The target is a tautomerase family protein from Erwiniaceae.

Target sequence: MPFSRIALPVGTTSDFRTSLSEILHLTLVDFFDVPPDDCFQLLDEYAPEQRVFPRHYLGGPRSEGFIWFHITAGRPRSVEQKQQFYHHLAHRLSSELAVRPEDVMVTLSFTQPEDWSFACGNAFHWPAENTL

Starting nanobody, numbered sequentially along the chain: QLQLQESGPGLVKPSETLSLTCTVSGGSLLIFGYYSGWIRQPPGKGLEWIGHINHVGVTSYNPSLENRVTISVDTSKNQFSLKLSSVTAADTAVYYCARLRYVHFWLLLVDYRGQGTLVTVSS

Modelled complex:
Amino acid sequence: MPFSRIALPVGTTSDFRTSLSEILHLTLVDFFDVPPDDCFQLLDEYAPEQRVFPRHYLGGPRSEGFIWFHITAGRPRSVEQKQQFYHHLAHRLSSELAVRPEDVMVTLSFTQPEDWSFACGNAFHWPAENTL
Amino acid sequence: QLQLQESGPGLVKPSETLSLTCTVSGGSLLIFGYYSGWIRQPPGKGLEWIGHINHVGVTSYNPSLENRVTISVDTSKNQFSLKLSSVTAADTAVYYCARLRYVHFWLLLVDYRGQGTLVTVSS
Repeated sequence: MPFSRIALPVGTTSDFRTSLSEILHLTLVDFFDVPPDDCFQLLDEYAPEQRVFPRHYLGGPRSEGFIWFHITAGRPRSVEQKQQFYHHLAHRLSSELAVRPEDVMVTLSFTQPEDWSFACGNAFHWPAENTL
Repeated sequence: QLQLQESGPGLVKPSETLSLTCTVSGGSLLIFGYYSGWIRQPPGKGLEWIGHINHVGVTSYNPSLENRVTISVDTSKNQFSLKLSSVTAADTAVYYCARLRYVHFWLLLVDYRGQGTLVTVSS
């Protein structure tokens, strides 16, 4: 189960944001073994004065089109899974939406089952005896 | 009506490679949101996931087996395969090929499976 925050600038079109959301979701499905129906996303639009980032930090140059993907996932992924996810996300955004790869930043947070309450104040319990 | 059928030798000598093939009929091998995979059941134990391959060819393996396992597909024959190298008596089990899917919170479920084939590792 990923919950994703996508930090992007104000001024993008609705079609751009819809495609961005879909590309992220399909890449999570393809490379992070995410169920197709598991999609929680917030697209956070920021004004220029609310966006502070270096143009050249371990990569770049970043433009005003800089996008940060902050993904919270329910279980760890392997190093290989992460590397494939980063590569294919940037590539798909570039080829399909003309997003510059230099503008794509990803951070991942992995969690335990006890870190989640999906509704009604109920804690999530991992059913160990039903695990495949 | 989707059907999966395992084929391959039922007896494998220690240190050799276990090799099985799954033939899929009544449906496509590569389907978005689904996995072609292998599970096994050692005598007196529960099901153990071996690994799977998704619709774009990405493989994932059980960490306890990952350095000995290869899963591949042959789309022209609508088949996928398992190779498990360097087997020991601990690898004796009923092997099933399966169509798998993840459900909410990453639970892996068996959507369809074959009847299973016993593979015995013995001298």

Every structure and binding outcome described here was predicted by computation, and none was measured.

The first variant put asparagine in place of His104, a CDR3 residue that only grazed the target's Asp38. The edit was predicted to be neutral, and the starting design remained the parent. Asn104 made an equally faint contact with target Phe124, while binder Tyr102 settled against target Arg75. Probably neither side chain at position 104 was engaged enough to matter.

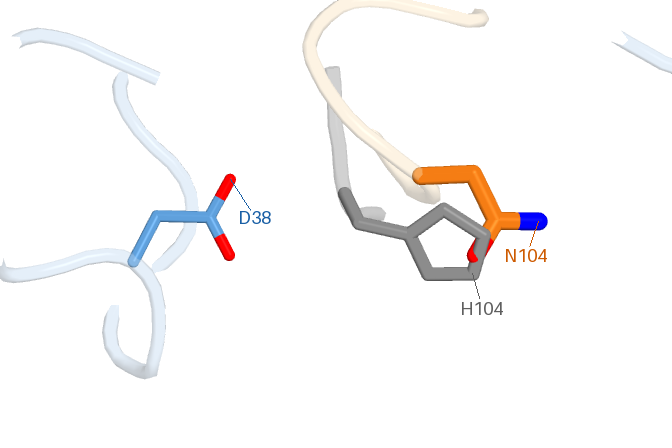
Asparagine (orange) in place of binder His104 (gray), with target Asp38 in blue, the colours used for new, old and target residues in the close-ups. Here and below, any dashes link polar atoms that lie close in one sampled model; some don't hold up in repeat predictions, and the text doesn't count them.

In CDR2, asparagine was tried in place of Ser60, which lay just within reach of the target's Asp33 and Gln81. Predicted affinity was about the same, so serine stayed. The longer amide formed a hydrogen bond to target Asp33, but that bond may only have repaid the cost of taking both groups away from water.

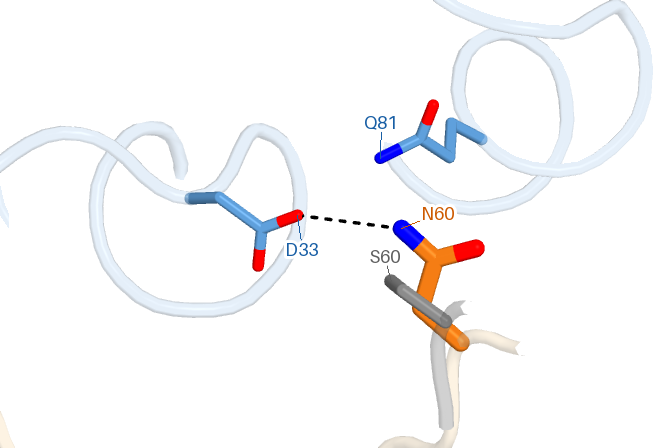
Asparagine in place of binder Ser60, with target Asp33 and Gln81.

Next came isoleucine in place of Phe32, whose ring projected from CDR1 onto the target's Leu26, Val29 and Pro36. By the model, this variant was about as likely to bind as the parent, and it was not kept. Of those partners, Ile32 retained only Val29. This nonpolar patch seemed to accept a smaller hydrophobic group without needing full coverage by a ring.

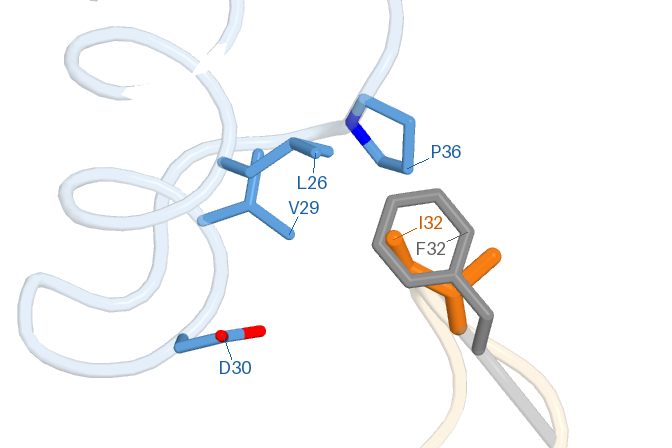
Isoleucine in place of binder Phe32, shown with target Leu26, Val29, Asp30 and Pro36.

Glutamine in place of Val110 changed a CDR3 residue that rested against Leu132, the last residue of the target chain. The predicted effect was neutral, and valine was retained. Gln110 leaned on the same leucine, presumably because its methylene groups could supply much of the nonpolar contact that valine had provided.

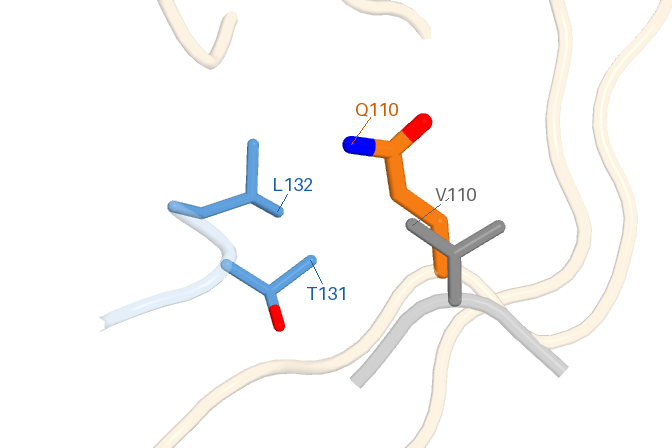
Glutamine in place of binder Val110, with Thr131 and Leu132 of the target.

Another CDR3 edit put arginine in place of Leu100, which made only glancing contact with target Leu132. This variant was much less likely to bind, by the model, and was discarded. The complex could not be modelled with confidence, so there were no new contacts to interpret. One possibility is that leucine supported the base of the loop in a way that a long, charged side chain could not.

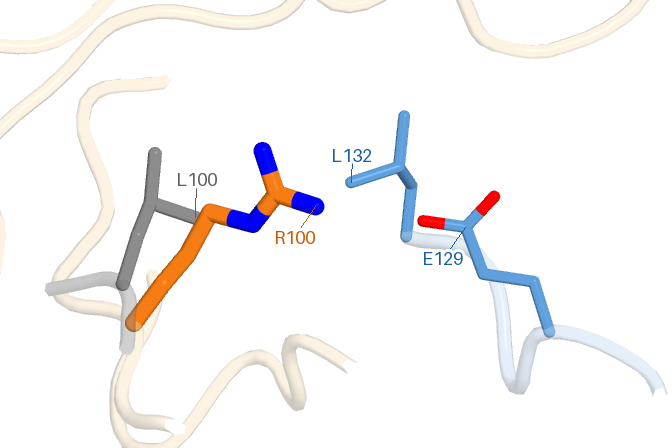
Arginine in place of binder Leu100, with target Glu129 and Leu132.

Glutamate was then placed in CDR1 in place of Tyr35, which lay against target Asp33 and hydrogen-bonded to it. Predicted affinity hardly moved, and the parent stood. Glu35 brought its negative charge close to that of Asp33, but contacts appeared elsewhere: binder Asn54 and Ser60 formed hydrogen bonds to target Asp33 and Gln81, respectively, and binder Tyr102 met target Arg75. Those gains may have offset the repulsion.

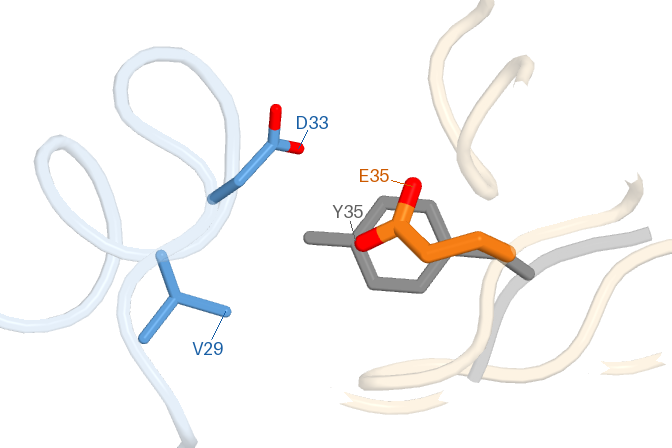
Glutamate in place of binder Tyr35, shown with target Val29 and Asp33.

Tyrosine in place of Phe105 added a hydroxyl to a CDR3 ring surrounded by the target's Met1, Gly74, Pro113, Trp116, Phe118, Phe124 and Trp126. The variant was expected to be neither a stronger nor a weaker binder, and it was not carried forward. Tyr105 kept only the contacts with Met1 and Gly74. Since leaving the aromatic cluster cost so little, those ring contacts may have been worth less than their extent suggested.

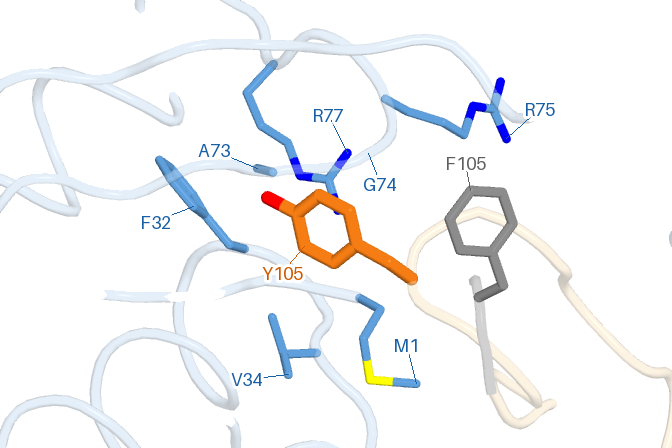
Tyrosine in place of binder Phe105, with target Met1, Phe32, Val34, Ala73, Gly74, Arg75 and Arg77.

Back in CDR1, tryptophan went in place of Gly33, which brushed the target's Pro36. The edit was predicted to be deleterious, so glycine stayed. No reliable placement of the nanobody emerged, leaving the cause uncertain. There may have been no room for an indole, or the loop may have needed a backbone conformation that glycine adopts more easily.

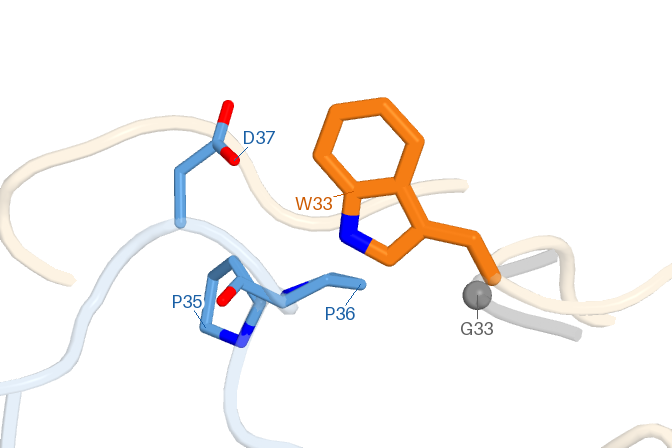
Tryptophan in place of binder Gly33, with target Pro35, Pro36 and Asp37.

The following variant had glutamine in place of Tyr35, the CDR1 residue that touched and hydrogen-bonded to target Asp33. Predicted affinity was much higher, and this variant became the parent. Gln35 preserved both interactions with Asp33. In addition, binder Asn54 now lay against that aspartate and hydrogen-bonded to it, and binder Val58 reached target Gln81. Removing the bulky ring probably let CDR2 close in on the target. Glutamate, of nearly the same shape, had also allowed the Asn54 hydrogen bond, so the likely advantage of glutamine was a neutral amide that could donate a hydrogen bond to the carboxylate without repelling it.

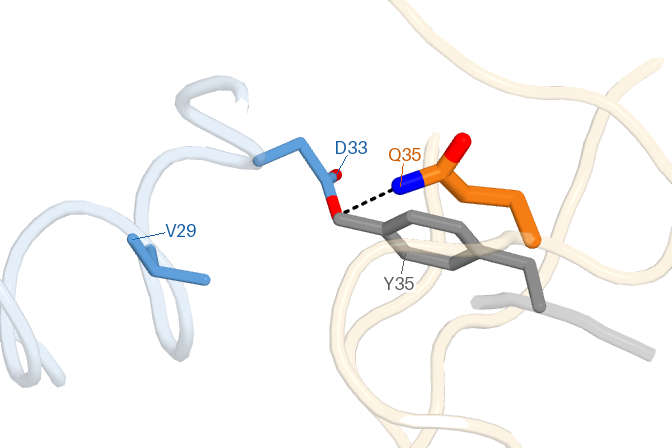
Glutamine in place of binder Tyr35, shown with target Val29 and Asp33.

With Gln35 in the parent, isoleucine was tried in place of Leu109, a CDR3 residue in marginal contact with target Asn130. The predicted effect was neutral, and leucine was kept. Ile109 had no persistent partner on the target, which suggests that the original contact had contributed little.

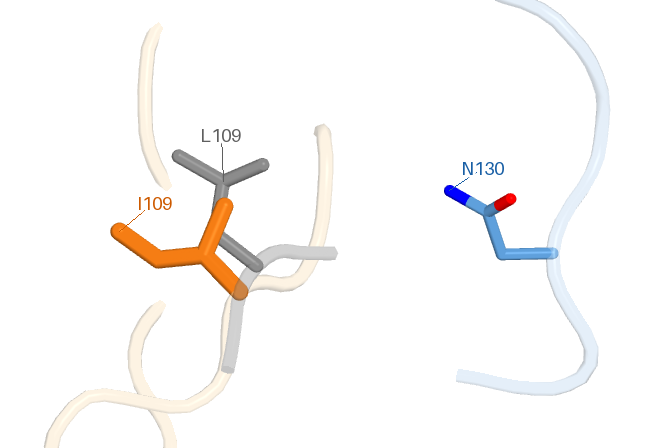
Isoleucine in place of binder Leu109, with Asn130 of the target.

Lysine in place of Ser60 altered a CDR2 residue that, in this parent, hydrogen-bonded to target Gln81. The variant was expected to be a much weaker binder and was dropped. Lys60 only skimmed Gln81, without the hydrogen bond, and binder Asn54 lost its snug fit against target Asp33. Asparagine had been tolerated here in the earlier parent, so the length or charge of lysine may have disturbed a polar network better suited to compact, neutral groups.

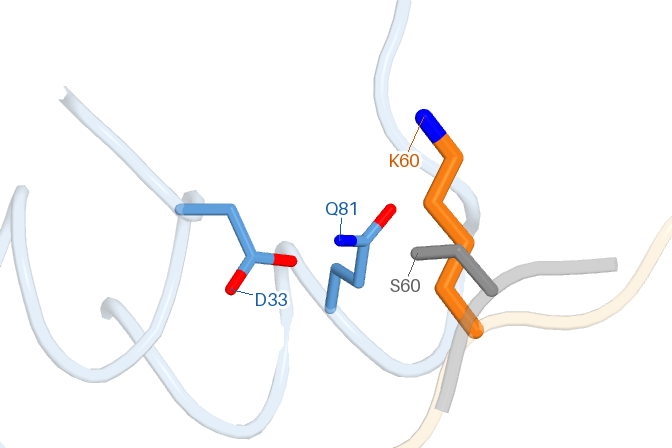
Lysine in place of binder Ser60, with target Asp33 and Gln81.

Serine was next put in place of Leu107, which sat in CDR3 against the target's Trp126 and Pro127. By the model, binding was about as likely as before, and the parent was unchanged. Ser107 touched target Thr131 instead, binder Trp106 gained contact with target Thr111, and the backbones of binder Val110 and target Asn130 formed a hydrogen bond. This rearrangement plausibly made up for the lost hydrophobic contact.

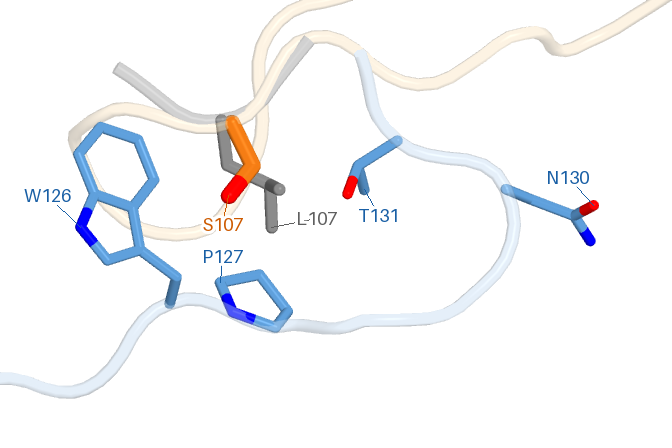
Serine in place of binder Leu107, with target Trp126, Pro127, Asn130 and Thr131.

Tyrosine in place of Leu109 introduced a ring where CDR3 had only grazed target Asn130. The edit was predicted to be neutral and was not adopted. Tyr109 lay along the target's Asn130 and Thr131, and the backbone hydrogen bond between binder Val110 and target Asn130 appeared again. The added contacts did not explain the unchanged outcome, although the end of a chain can be too mobile to reward them.

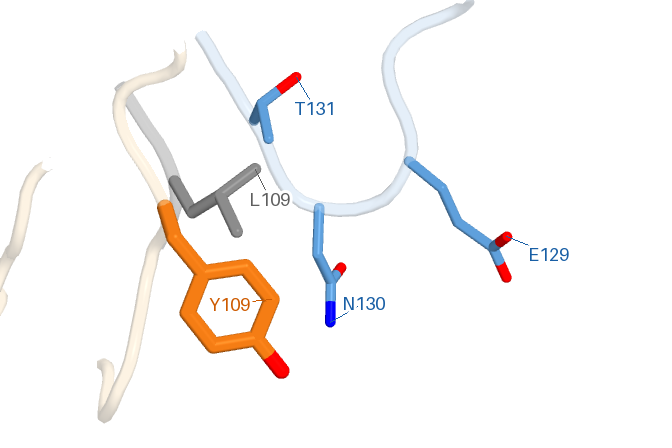
Tyrosine in place of binder Leu109, shown with target Glu129, Asn130 and Thr131.

In CDR2, isoleucine went in place of Thr59, which lightly touched target Gln81. Predicted affinity stayed about level, and threonine remained. Ile59 made no lasting contact with the target, and binder Gln35 fitted less closely against target Asp33. Position 59 seemed too peripheral for its hydroxyl to count for much.

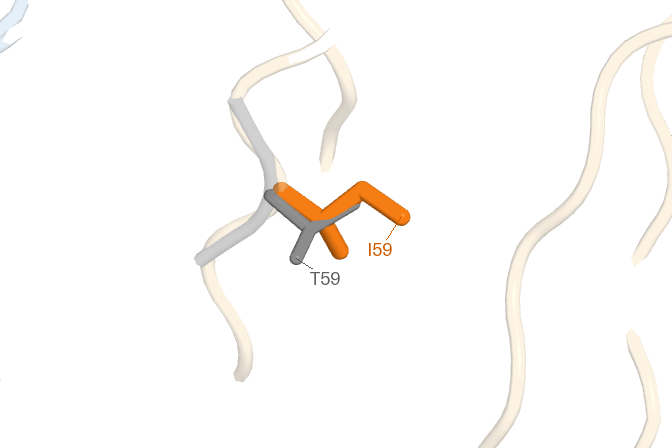
Isoleucine in place of binder Thr59, with no target residue near enough to be drawn.

Aspartate in place of Phe105 exchanged a CDR3 ring for a short acid; in this parent the ring contacted the target's Met1, Gly74, Trp116, Phe118 and Phe124. The predicted effect was positive, and the edit was kept. Asp105 nestled against target Met1, Gly74 and Arg75 and formed salt bridges with Arg75 and Arg77. It also hydrogen-bonded to the target backbone at Gly74 and Arg75, while its own backbone bonded to Arg75. Nearby, binder His104 gained contact with target Trp126, and binder Trp106 left that residue and picked up target Met1. Tyrosine at position 105 had also given up the aromatic contacts, with no predicted gain, so the benefit probably came from a carboxylate that matched both the positive charge and the backbone amides of this target loop.

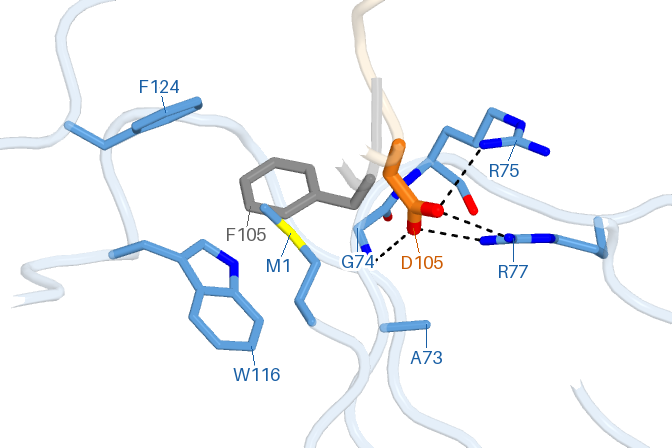
Aspartate in place of binder Phe105, with target Met1, Ala73, Gly74, Arg75, Arg77, Trp116 and Phe124.

The best design of the run therefore carried glutamine in place of Tyr35 and aspartate in place of Phe105, and it was expected to be a much stronger binder than the starting nanobody.

Final sequence: QLQLQESGPGLVKPSETLSLTCTVSGGSLLIFGYQSGWIRQPPGKGLEWIGHINHVGVTSYNPSLENRVTISVDTSKNQFSLKLSSVTAADTAVYYCARLRYVHDWLLLVDYRGQGTLVTVSS

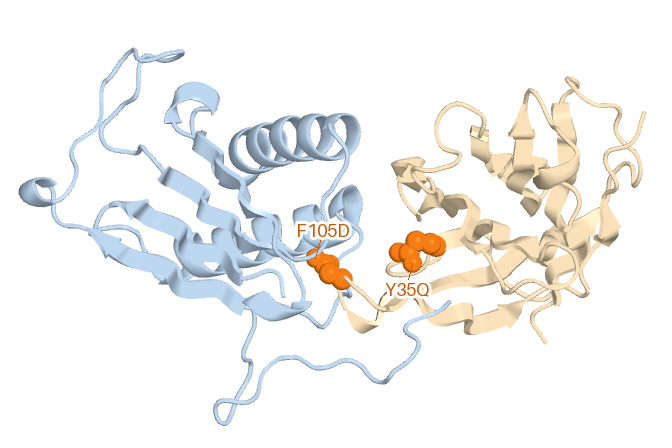
The whole final complex, with the target in pale blue, the binder in pale orange and the side chains that differ from the start as orange spheres.

Taken together, the predictions favor a binder that complements the target's acidic Asp33 and its basic Arg75 and Arg77. Facing Asp33, they favor a neutral amide at binder position 35, supported by Asn54, with a small polar residue at position 60 to reach target Gln81. Facing the arginines, they favor a short acid at position 105 over an aromatic ring.

Around these anchors, the modelled interface used binder Trp106 against the target surface that includes Met1, Pro113, Trp116 and Phe124, and binder His55, Val56 and Val58 around target Asp30 and Phe31. Binder Ile39, Trp49 and Leu108 held target Leu132. None of these binder residues was edited, so their importance is inferred from contacts alone. Binder positions 32, 59, 104, 107, 109 and 110 tolerated the replacements tried, without predicted benefit. The predictions argue against arginine at position 100, lysine at 60 and tryptophan at 33, and they suggest that an acid at 35 forfeits the advantage of the amide.